The starting design is an 83-residue helical minibinder against ribonuclease P protein component 4 from the TACK group of archaea.

Target sequence: MGFKVKRRRIDKRSVAEELMKLMTLSLNHGGNLKLADRYVELARGLSMKSRVRITKRMKHFICRGCKRVLIPGVTARFRVRTKREKHIAVTCLRCGHIHRRILP

Starting design: MLKKREFKSFARLLLKFLNKVLESTGSEIAKKAIKVIENIMNGETDPSELEEVLDELADDEDSDEALEPVIPVYLFLRDDDDE

Structure prediction before any mutation:
């Protein structure tokens, strides 16, 4: 019975569910930022390994600058601004990166 | 499509912050936002219905801090898995 490694097909639907679960855990741990950031690290690692993308819906909670979690009111500030164009501004309070999304 | 359980769990987490605002302030804006969000989650209305609530928050320093959680809920509900 040699060392035959069982090859598994990656079930992309199951991976997408796990990515959402990891992001939920991250946002739920605002009282322990080290743990919250570890969940994002695990999600990013899983996404790379499985080739299942972290969706745009989830990426709103990951800082593009420092790659750490954006927790509303804790590590990120979310605002609606109307100067020039109406937009959402999400500021990472840890690295200062600002993410902007134009509103219709 | 993701299973409704995981989607609902994430949305409920975000709603917790907004429910705290409603409980502590009795804010009519918070009450309106929660109702609209619930309708969106049930598939009864389009996420764009939250844009009216966001307009009420725009550049209002007193409301921005208290009702900040509406914004991430909108982002989560409005964006799909597409680009």
């Amino acid at each position: 019975m040699g060392f035959k490694v069982k090859r598994r097909r990656i079930d992309k639907r199951s991976v997408a569910e796990e990515l959402m679960k990891l992001m939920t855990l991250s946002l739920n741990h605002g009282g322990n930022l080290k743990l919250a950031d570890r969940y994002v690290e695990l999600a990013r690692g899983l996404s790379m390994k499985s080739r299942v993308r972290i969706t745009k819906r989830m990426k709103h909670f990951i800082c593009r600058g420092c790659k750490r979690v954006l927790i509303p009111g804790v590590t990120a500030r979310f605002r609606v601004r109307t100067k020039r164009e109406k937009h959402i501004a999400v500021t990472c309070l840890r690295c200062g990166h600002i993410h902007r999304r134009i509103l219709p | 499509m993701l299973k409704k359980r995981e989607f609902k769990s994430f949305a409920r987490l975000l709603l917790k912050f907004l429910n705290k605002v409603l409980e502590s302030t009795g804010s009519e804006i918070a009450k309106k936002a929660i109702k609209v969000i619930e309708n969106i989650m049930n598939g009864e209305t389009d996420p764009s219905e939250l844009e009216e609530v966001l307009d009420e928050l725009a550049d209002d320093e007193d409301s921005d801090e208290a009702l900040e959680p509406v914004i991430p809920v909108y982002l989560f509900l409005r964006d799909d898995d597409d680009e």

All structures and binding outcomes here are predicted, not measured.

The binder's helix 1 lies against the target's helices, with Phe10 touching target Met20, Met23, Thr24, Leu27 and Phe61. Helix 4 runs across target Phe61, Phe78, Arg79 and Ile88, helix 3 reaches target Val80 and Lys86, and the acidic tail sits by target Arg57 and His60. Each mutant carries edits to the binder and is compared with the baseline, the best design so far.

## Mutant 1: L75F

L75F may render the binder far less potent than the baseline and is dropped. Leu75, on helix 4, nestles against target His60, Phe78 and Ile88. The mutant cannot be placed reliably on the target, which suggests that a rigid ring does not fit where the branched leucine does.

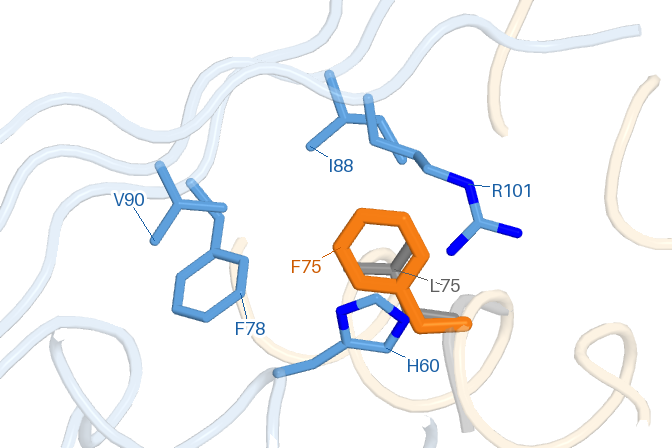
L75F, with the old side chain in gray, the new one in orange, and target residues including His60, Phe78 and Ile88 in blue. Throughout, dashed lines are the polar contacts of just the one model drawn; the discussion ignores those that don't recur across predictions.

## Mutant 2: D64L, D79T

Carrying D64L and D79T, the binder is about unchanged in predicted binding, so the baseline stays. On helix 4, Leu64 gives up salt bridges to target Arg79 and Arg81. In the tail, Thr79 loses the bridge to target Arg101 but keeps hydrogen bonds to target Arg57 and His60. These charge pairs appear dispensable.

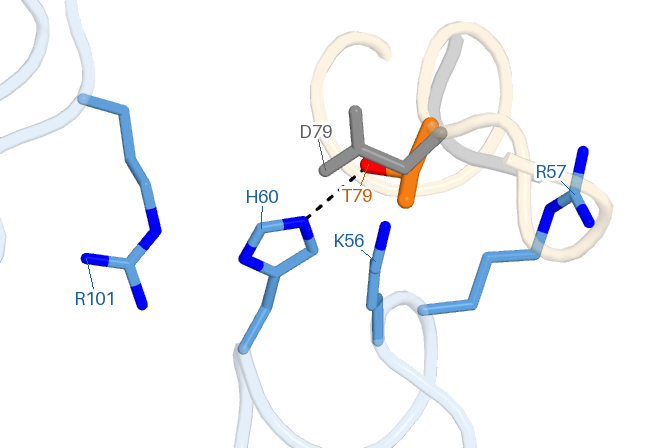
D79T beside target Lys56, Arg57, His60 and Arg101.

## Mutant 3: I71P

I71P makes for a far worse binder in the prediction and is discarded. Binder Ile71 rests on target Phe78, Arg79, Val80 and Ile88, whereas the mutant finds no dependable binding mode. Proline offers less hydrophobic surface and lacks a backbone NH, so it probably also distorts helix 4.

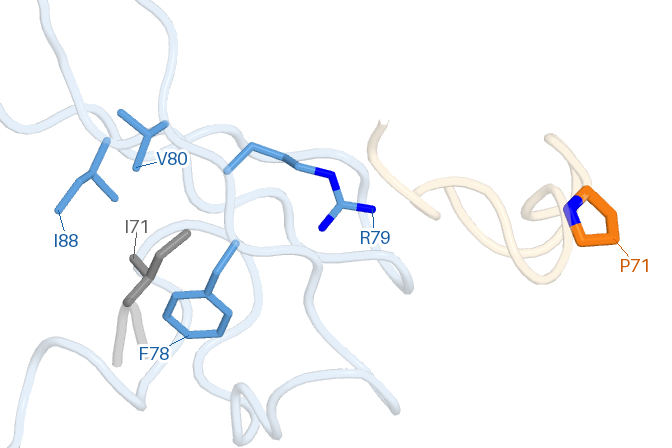
I71P laid onto the earlier design's pose, with target Phe78, Arg79, Val80 and Ile88.

## Mutant 4: E65Y

With E65Y introduced, computed affinity holds roughly steady, and the edit is not kept. Glu65 on helix 4 only grazes target Arg79, while tyrosine lies against it. Losses elsewhere, including binder Glu68's hydrogen bond to target Gly73, may offset that gain.

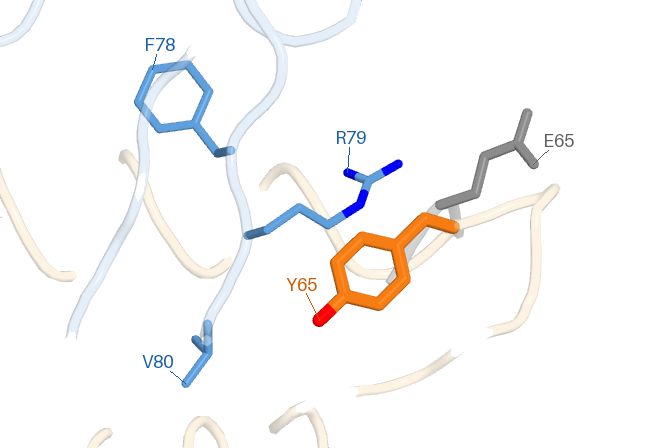
E65Y near target Phe78, Arg79 and Val80.

## Mutant 5: P72I

The P72I mutant is one to drop, as it is predicted to bind far worse. Isoleucine meets the same target residues from helix 4 as proline does: Phe61, Phe78 and the target's own Pro72. However, helix 1 loses contacts with target Met23, Leu27 and Arg57, so the bulkier side chain may be wedging the partners apart.

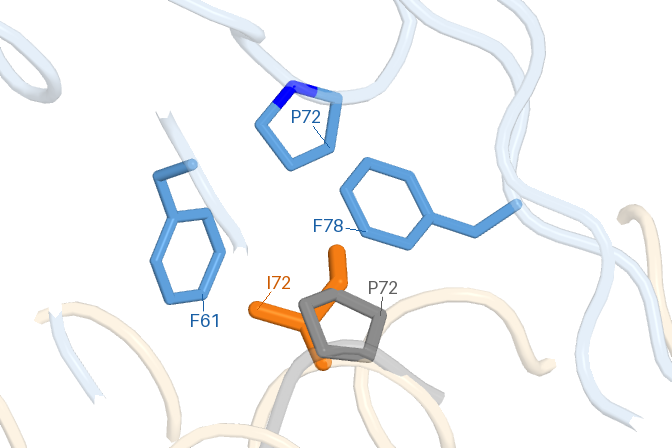
P72I against target Phe61, Pro72 and Phe78.

## Mutant 6: E51Q, L75K, D81F

The mutant with E51Q, L75K and D81F is expected to bind far less strongly than the baseline and is set aside. In the baseline, Glu51 on helix 3 touches target Pro104, and Asp81 in the tail touches target Thr55. No convincing complex forms after the edits. A charge in Leu75's largely hydrophobic site is a likely cause, though it is not tested alone.

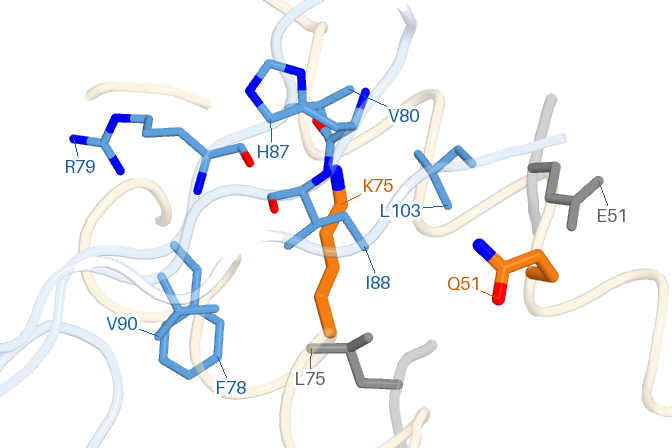
L75K and E51Q laid onto the earlier design's pose, with target Phe78, Val80, Ile88 and Leu103.

## Mutant 7: L54V, F76L

L54V and F76L may leave the binder less potent than the baseline, which stands. Val54 on helix 3 still reaches target Val80 and Leu103. Leu76 on helix 4 keeps its backbone hydrogen bond to target Arg57 and its contact with target Phe61, but no longer packs against target Met20 or Arg57. Binder Phe7 and Phe10 also lose contacts, so looser packing may explain the decline.

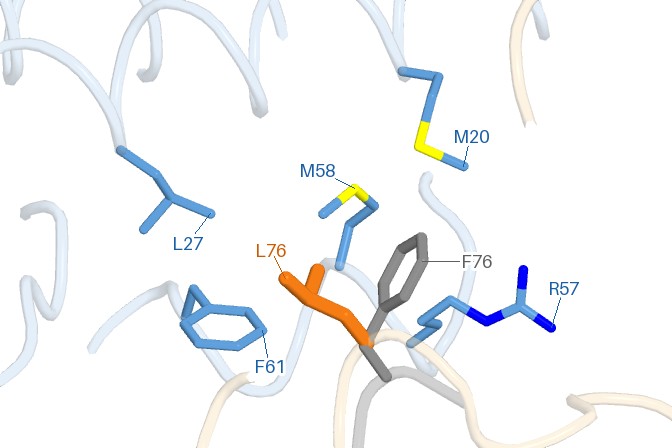
F76L among target Met20, Arg57, Met58 and Phe61.

## Mutant 8: E68D, P72S

Carrying E68D and P72S, both on helix 4, the binder is improved in predicted binding and becomes the baseline. Asp68 retains the salt bridge to target Arg79 and the hydrogen bond to target Phe78's backbone, and now lies against target Pro72 and Gly73. Ser72 keeps proline's partners, while binder Phe17 gains target Leu27 and Pro72. Smaller residues may let the helices settle closer, but neither edit can be credited alone.

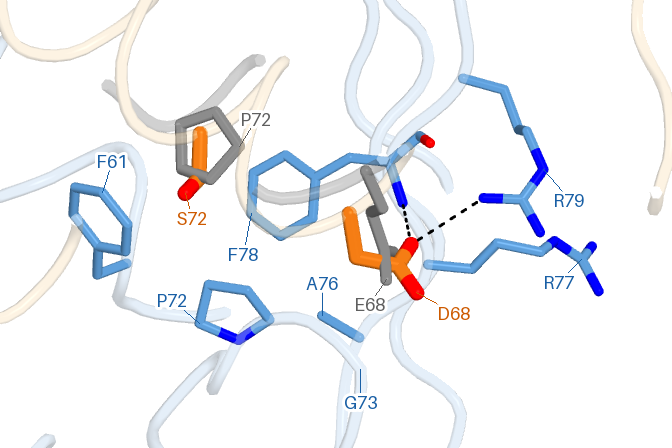
E68D and P72S with target Phe61, Pro72, Gly73, Phe78 and Arg79.

## Mutant 9: F7Q, S72I, L75Y

Together, F7Q, S72I and L75Y make for a far worse modelled binder, and none is retained. Baseline Phe7, on helix 1, leans on target Arg57, but the mutant's placement is too uncertain to assign contacts. Isoleucine at 72 and a ring at 75 each echo an unfavorable single edit, so crowding around target Phe78 is plausible.

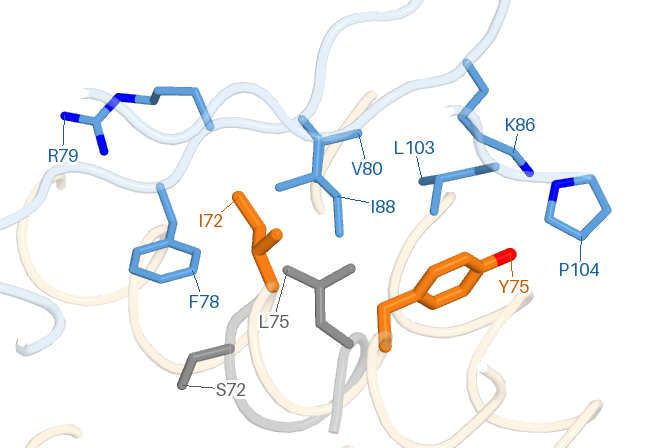
L75Y and S72I, with target residues including Phe78, Val80, Ile88 and Leu103.

## Mutant 10: F10S, E61Q, S72I

With F10S, E61Q and S72I introduced, predicted affinity falls sharply, and the baseline stays. No reliable complex emerges. The binder's loop residue Glu61 has no stable target contact to lose, so suspicion falls on removing Phe10's ring from the target's helices and on adding bulk at position 72.

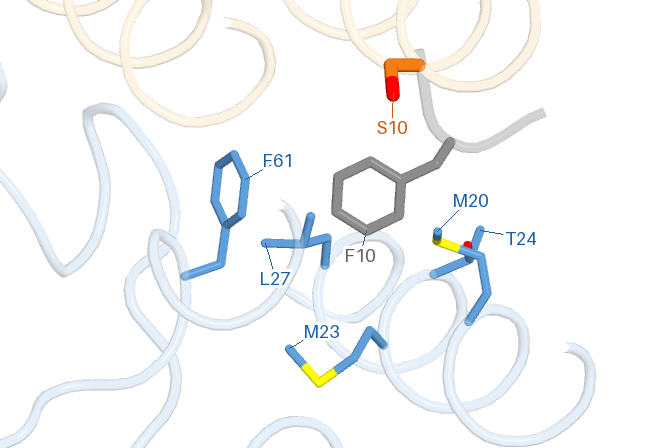
F10S laid onto the earlier design's pose, with target Met20, Met23, Thr24, Leu27 and Phe61.

## Mutant 11: L13M

The L13M mutant shows no real gain or loss in predicted binding and is not adopted. On helix 1, methionine keeps leucine's contacts with target Leu27 and Asn28 but lets go of target Thr24. The site seems to accept either hydrophobic side chain.

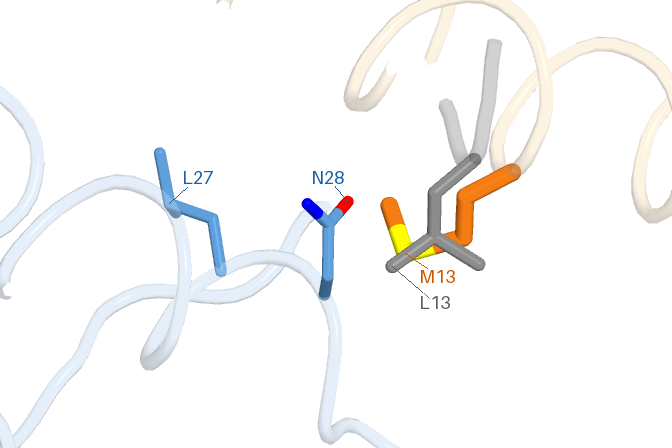
L13M by target Leu27 and Asn28, with the old binder laid onto the new pose.

## Mutant 12: D64Q

The D64Q mutant is predicted to bind more strongly than the baseline and replaces it. By this stage Asp64 has no lasting target contact, whereas Gln64 makes a backbone hydrogen bond with target Arg79. Since the bond involves backbone, glutamine may help by adjusting how this end of helix 4 sits.

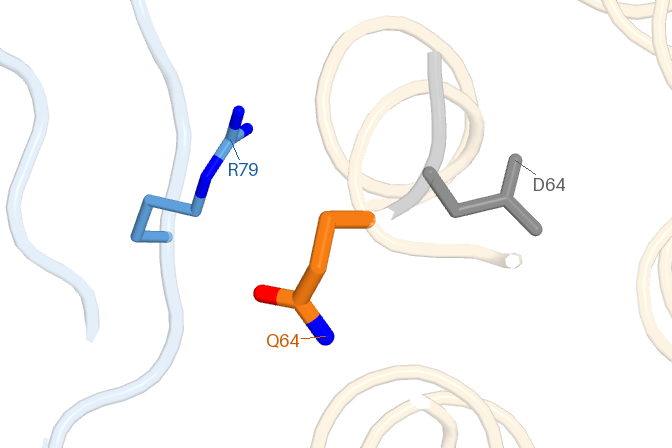
D64Q next to target Arg79.

## Mutant 13: L14Q, L67H

L14Q and L67H may leave the binder about as potent as the baseline, and neither is kept. On helix 1, Gln14 loses leucine's contact with target Phe61 and only brushes target Pro72. On helix 4, His67 turns a glancing contact into packing against target Arg79 and Val80, with a hydrogen bond to the latter's backbone. The two effects may cancel.

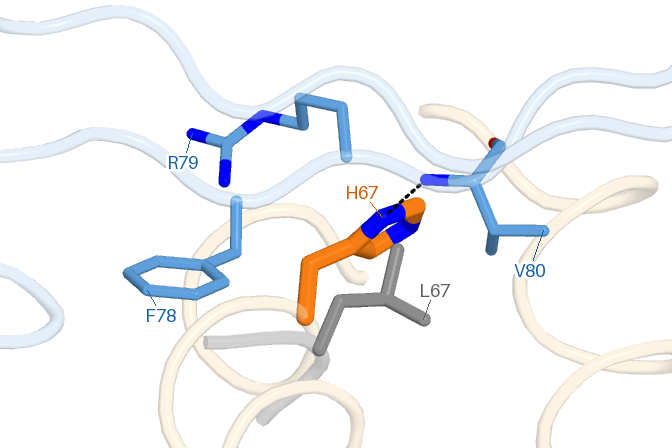
L67H alongside target Phe78, Arg79 and Val80.

## Mutant 14: F10S, Y74W

Carrying F10S and Y74W, the binder is severely impaired in modelled binding, so both are dropped. Trp74 on helix 4 adds target Val80 and Lys86 to tyrosine's partners, Ile88 and Leu103. Ser10, however, holds none of phenylalanine's contacts, and the binder shifts. Loss of helix 1's hydrophobic anchor is the likelier cause, although tryptophan may contribute.

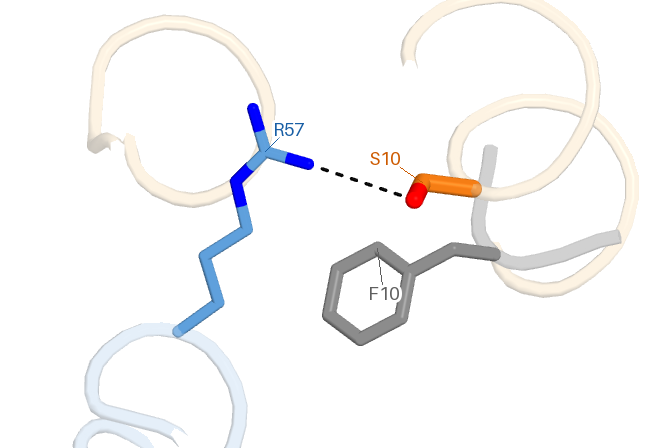
F10S with target Arg57, the old binder laid onto the new pose.

## Mutant 15: L14M, I71V

L14M and I71V make for essentially unchanged predicted binding, and the baseline stands. Met14 trades target Phe61 for target Pro72. Binder Val71 loses target Arg79 but still covers target Phe78 and Ile88, which may be the contacts that matter most there.

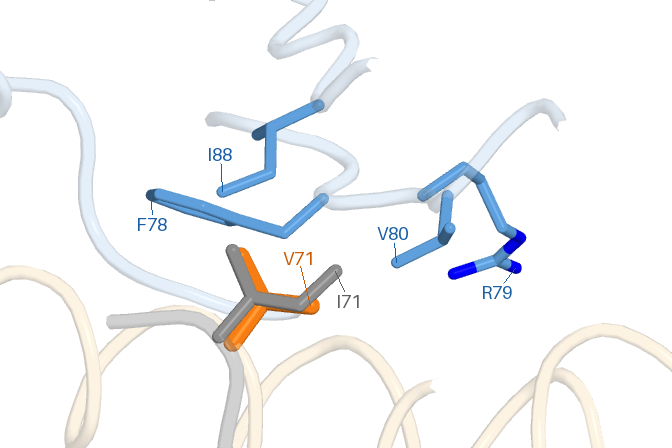
I71V facing target Phe78, Arg79, Val80 and Ile88.

## Mutant 16: A58F, D68F

With A58F and D68F introduced, computed affinity drops steeply, and the pair is rejected. Ala58 on helix 3 sits against target Val80, while Asp68 makes polar bonds to target Phe78 and Arg79 that a phenyl ring cannot supply. The mutant has no trustworthy placement, and either added bulk or those lost bonds could be responsible.

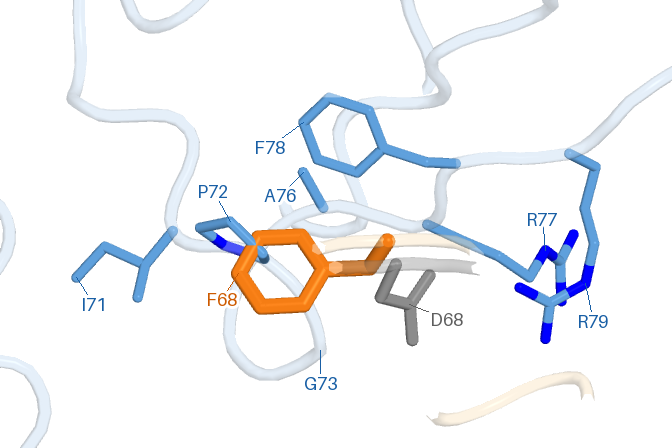
D68F laid onto the earlier design's pose, with target Pro72, Gly73, Phe78 and Arg79.

## Mutant 17: F7E, S9E, F76L

The mutant with F7E, S9E and F76L is a keeper: it is predicted to bind better and becomes the baseline. Glu7 replaces ring packing against target Arg57 with a salt bridge and also touches target Met20. Nearby Glu9 makes no stable contact. Leu76 holds target Arg57 but loses target Met20 and Phe61. The new charge pair could explain why F76L fares better here than in mutant 7, though no mutant isolates it.

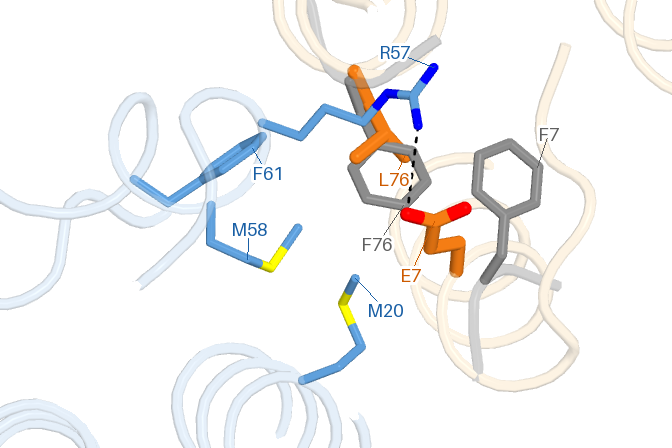
F76L and F7E with target Met20, Arg57, Met58 and Phe61.

## Mutant 18: S72K, D79Q, D81A

The mutant with S72K, D79Q and D81A is expected to bind far less strongly than the baseline and is discarded. It yields no credible complex. Lysine probably fits poorly in Ser72's place against target Phe61, Pro72 and Phe78, and the tail edits may also disturb contacts with target Thr55, Arg57 and His60.

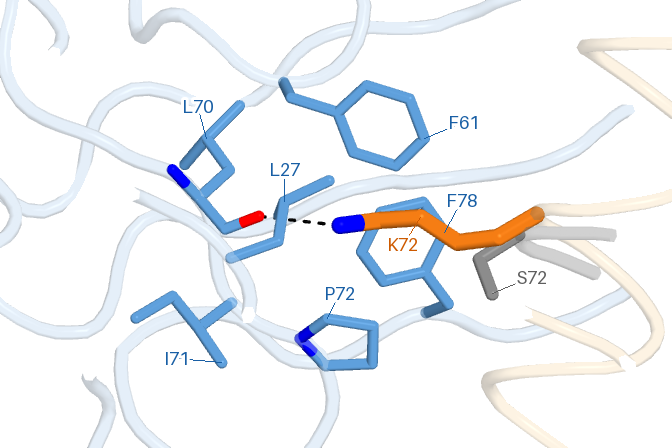
S72K with target Leu27, Phe61, Pro72 and Phe78.

## The final design

The best design is mutant 17, which carries F7E, S9E, D64Q, E68D, P72S and F76L. It is predicted to bind far better than the start, and its interface is modelled with confidence.

Final sequence: MLKKREEKEFARLLLKFLNKVLESTGSEIAKKAIKVIENIMNGETDPSELEEVLDELADDEDSQEALDPVISVYLLLRDDDDE

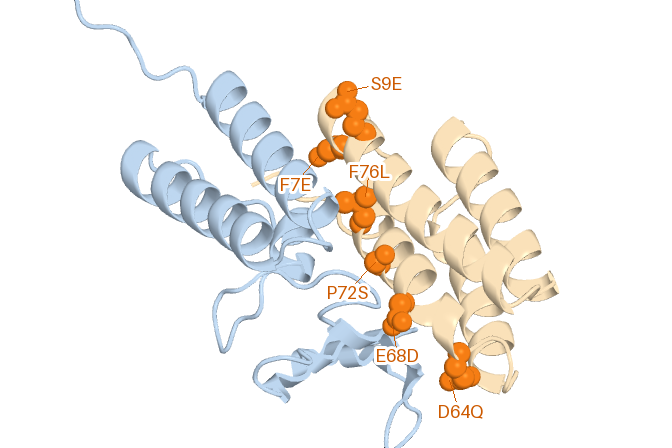
The whole final complex, with the target in pale blue, the binder in pale orange, and side chains that differ from the start as orange spheres.

## What the target wants

The predictions favor two hydrophobic anchors. On helix 1, Phe10 spreads a large ring over the patch around target Met20, Leu27 and Phe61. On helix 4, Leu75 and an isoleucine or valine at 71 fit branched aliphatic side chains against target Phe78 and Ile88. Binder position 72 does best with a compact residue such as serine or proline.

Around this core, the favored designs have glutamine at 64 and aspartate at 68 by target Arg79, glutamate at 7 paired with target Arg57, and a residue at 79 that can hydrogen bond to target His60. Of these, only Gln64 is shown to help on its own. Binder positions 13, 14, 65 and 67 appear more forgiving.

The predictions argue against proline at binder position 71, bulk at 72 and an aromatic ring at 75. On the evidence of combined edits only, they also disfavor serine at 10, lysine at 72 or 75, and phenylalanines at 58 and 68.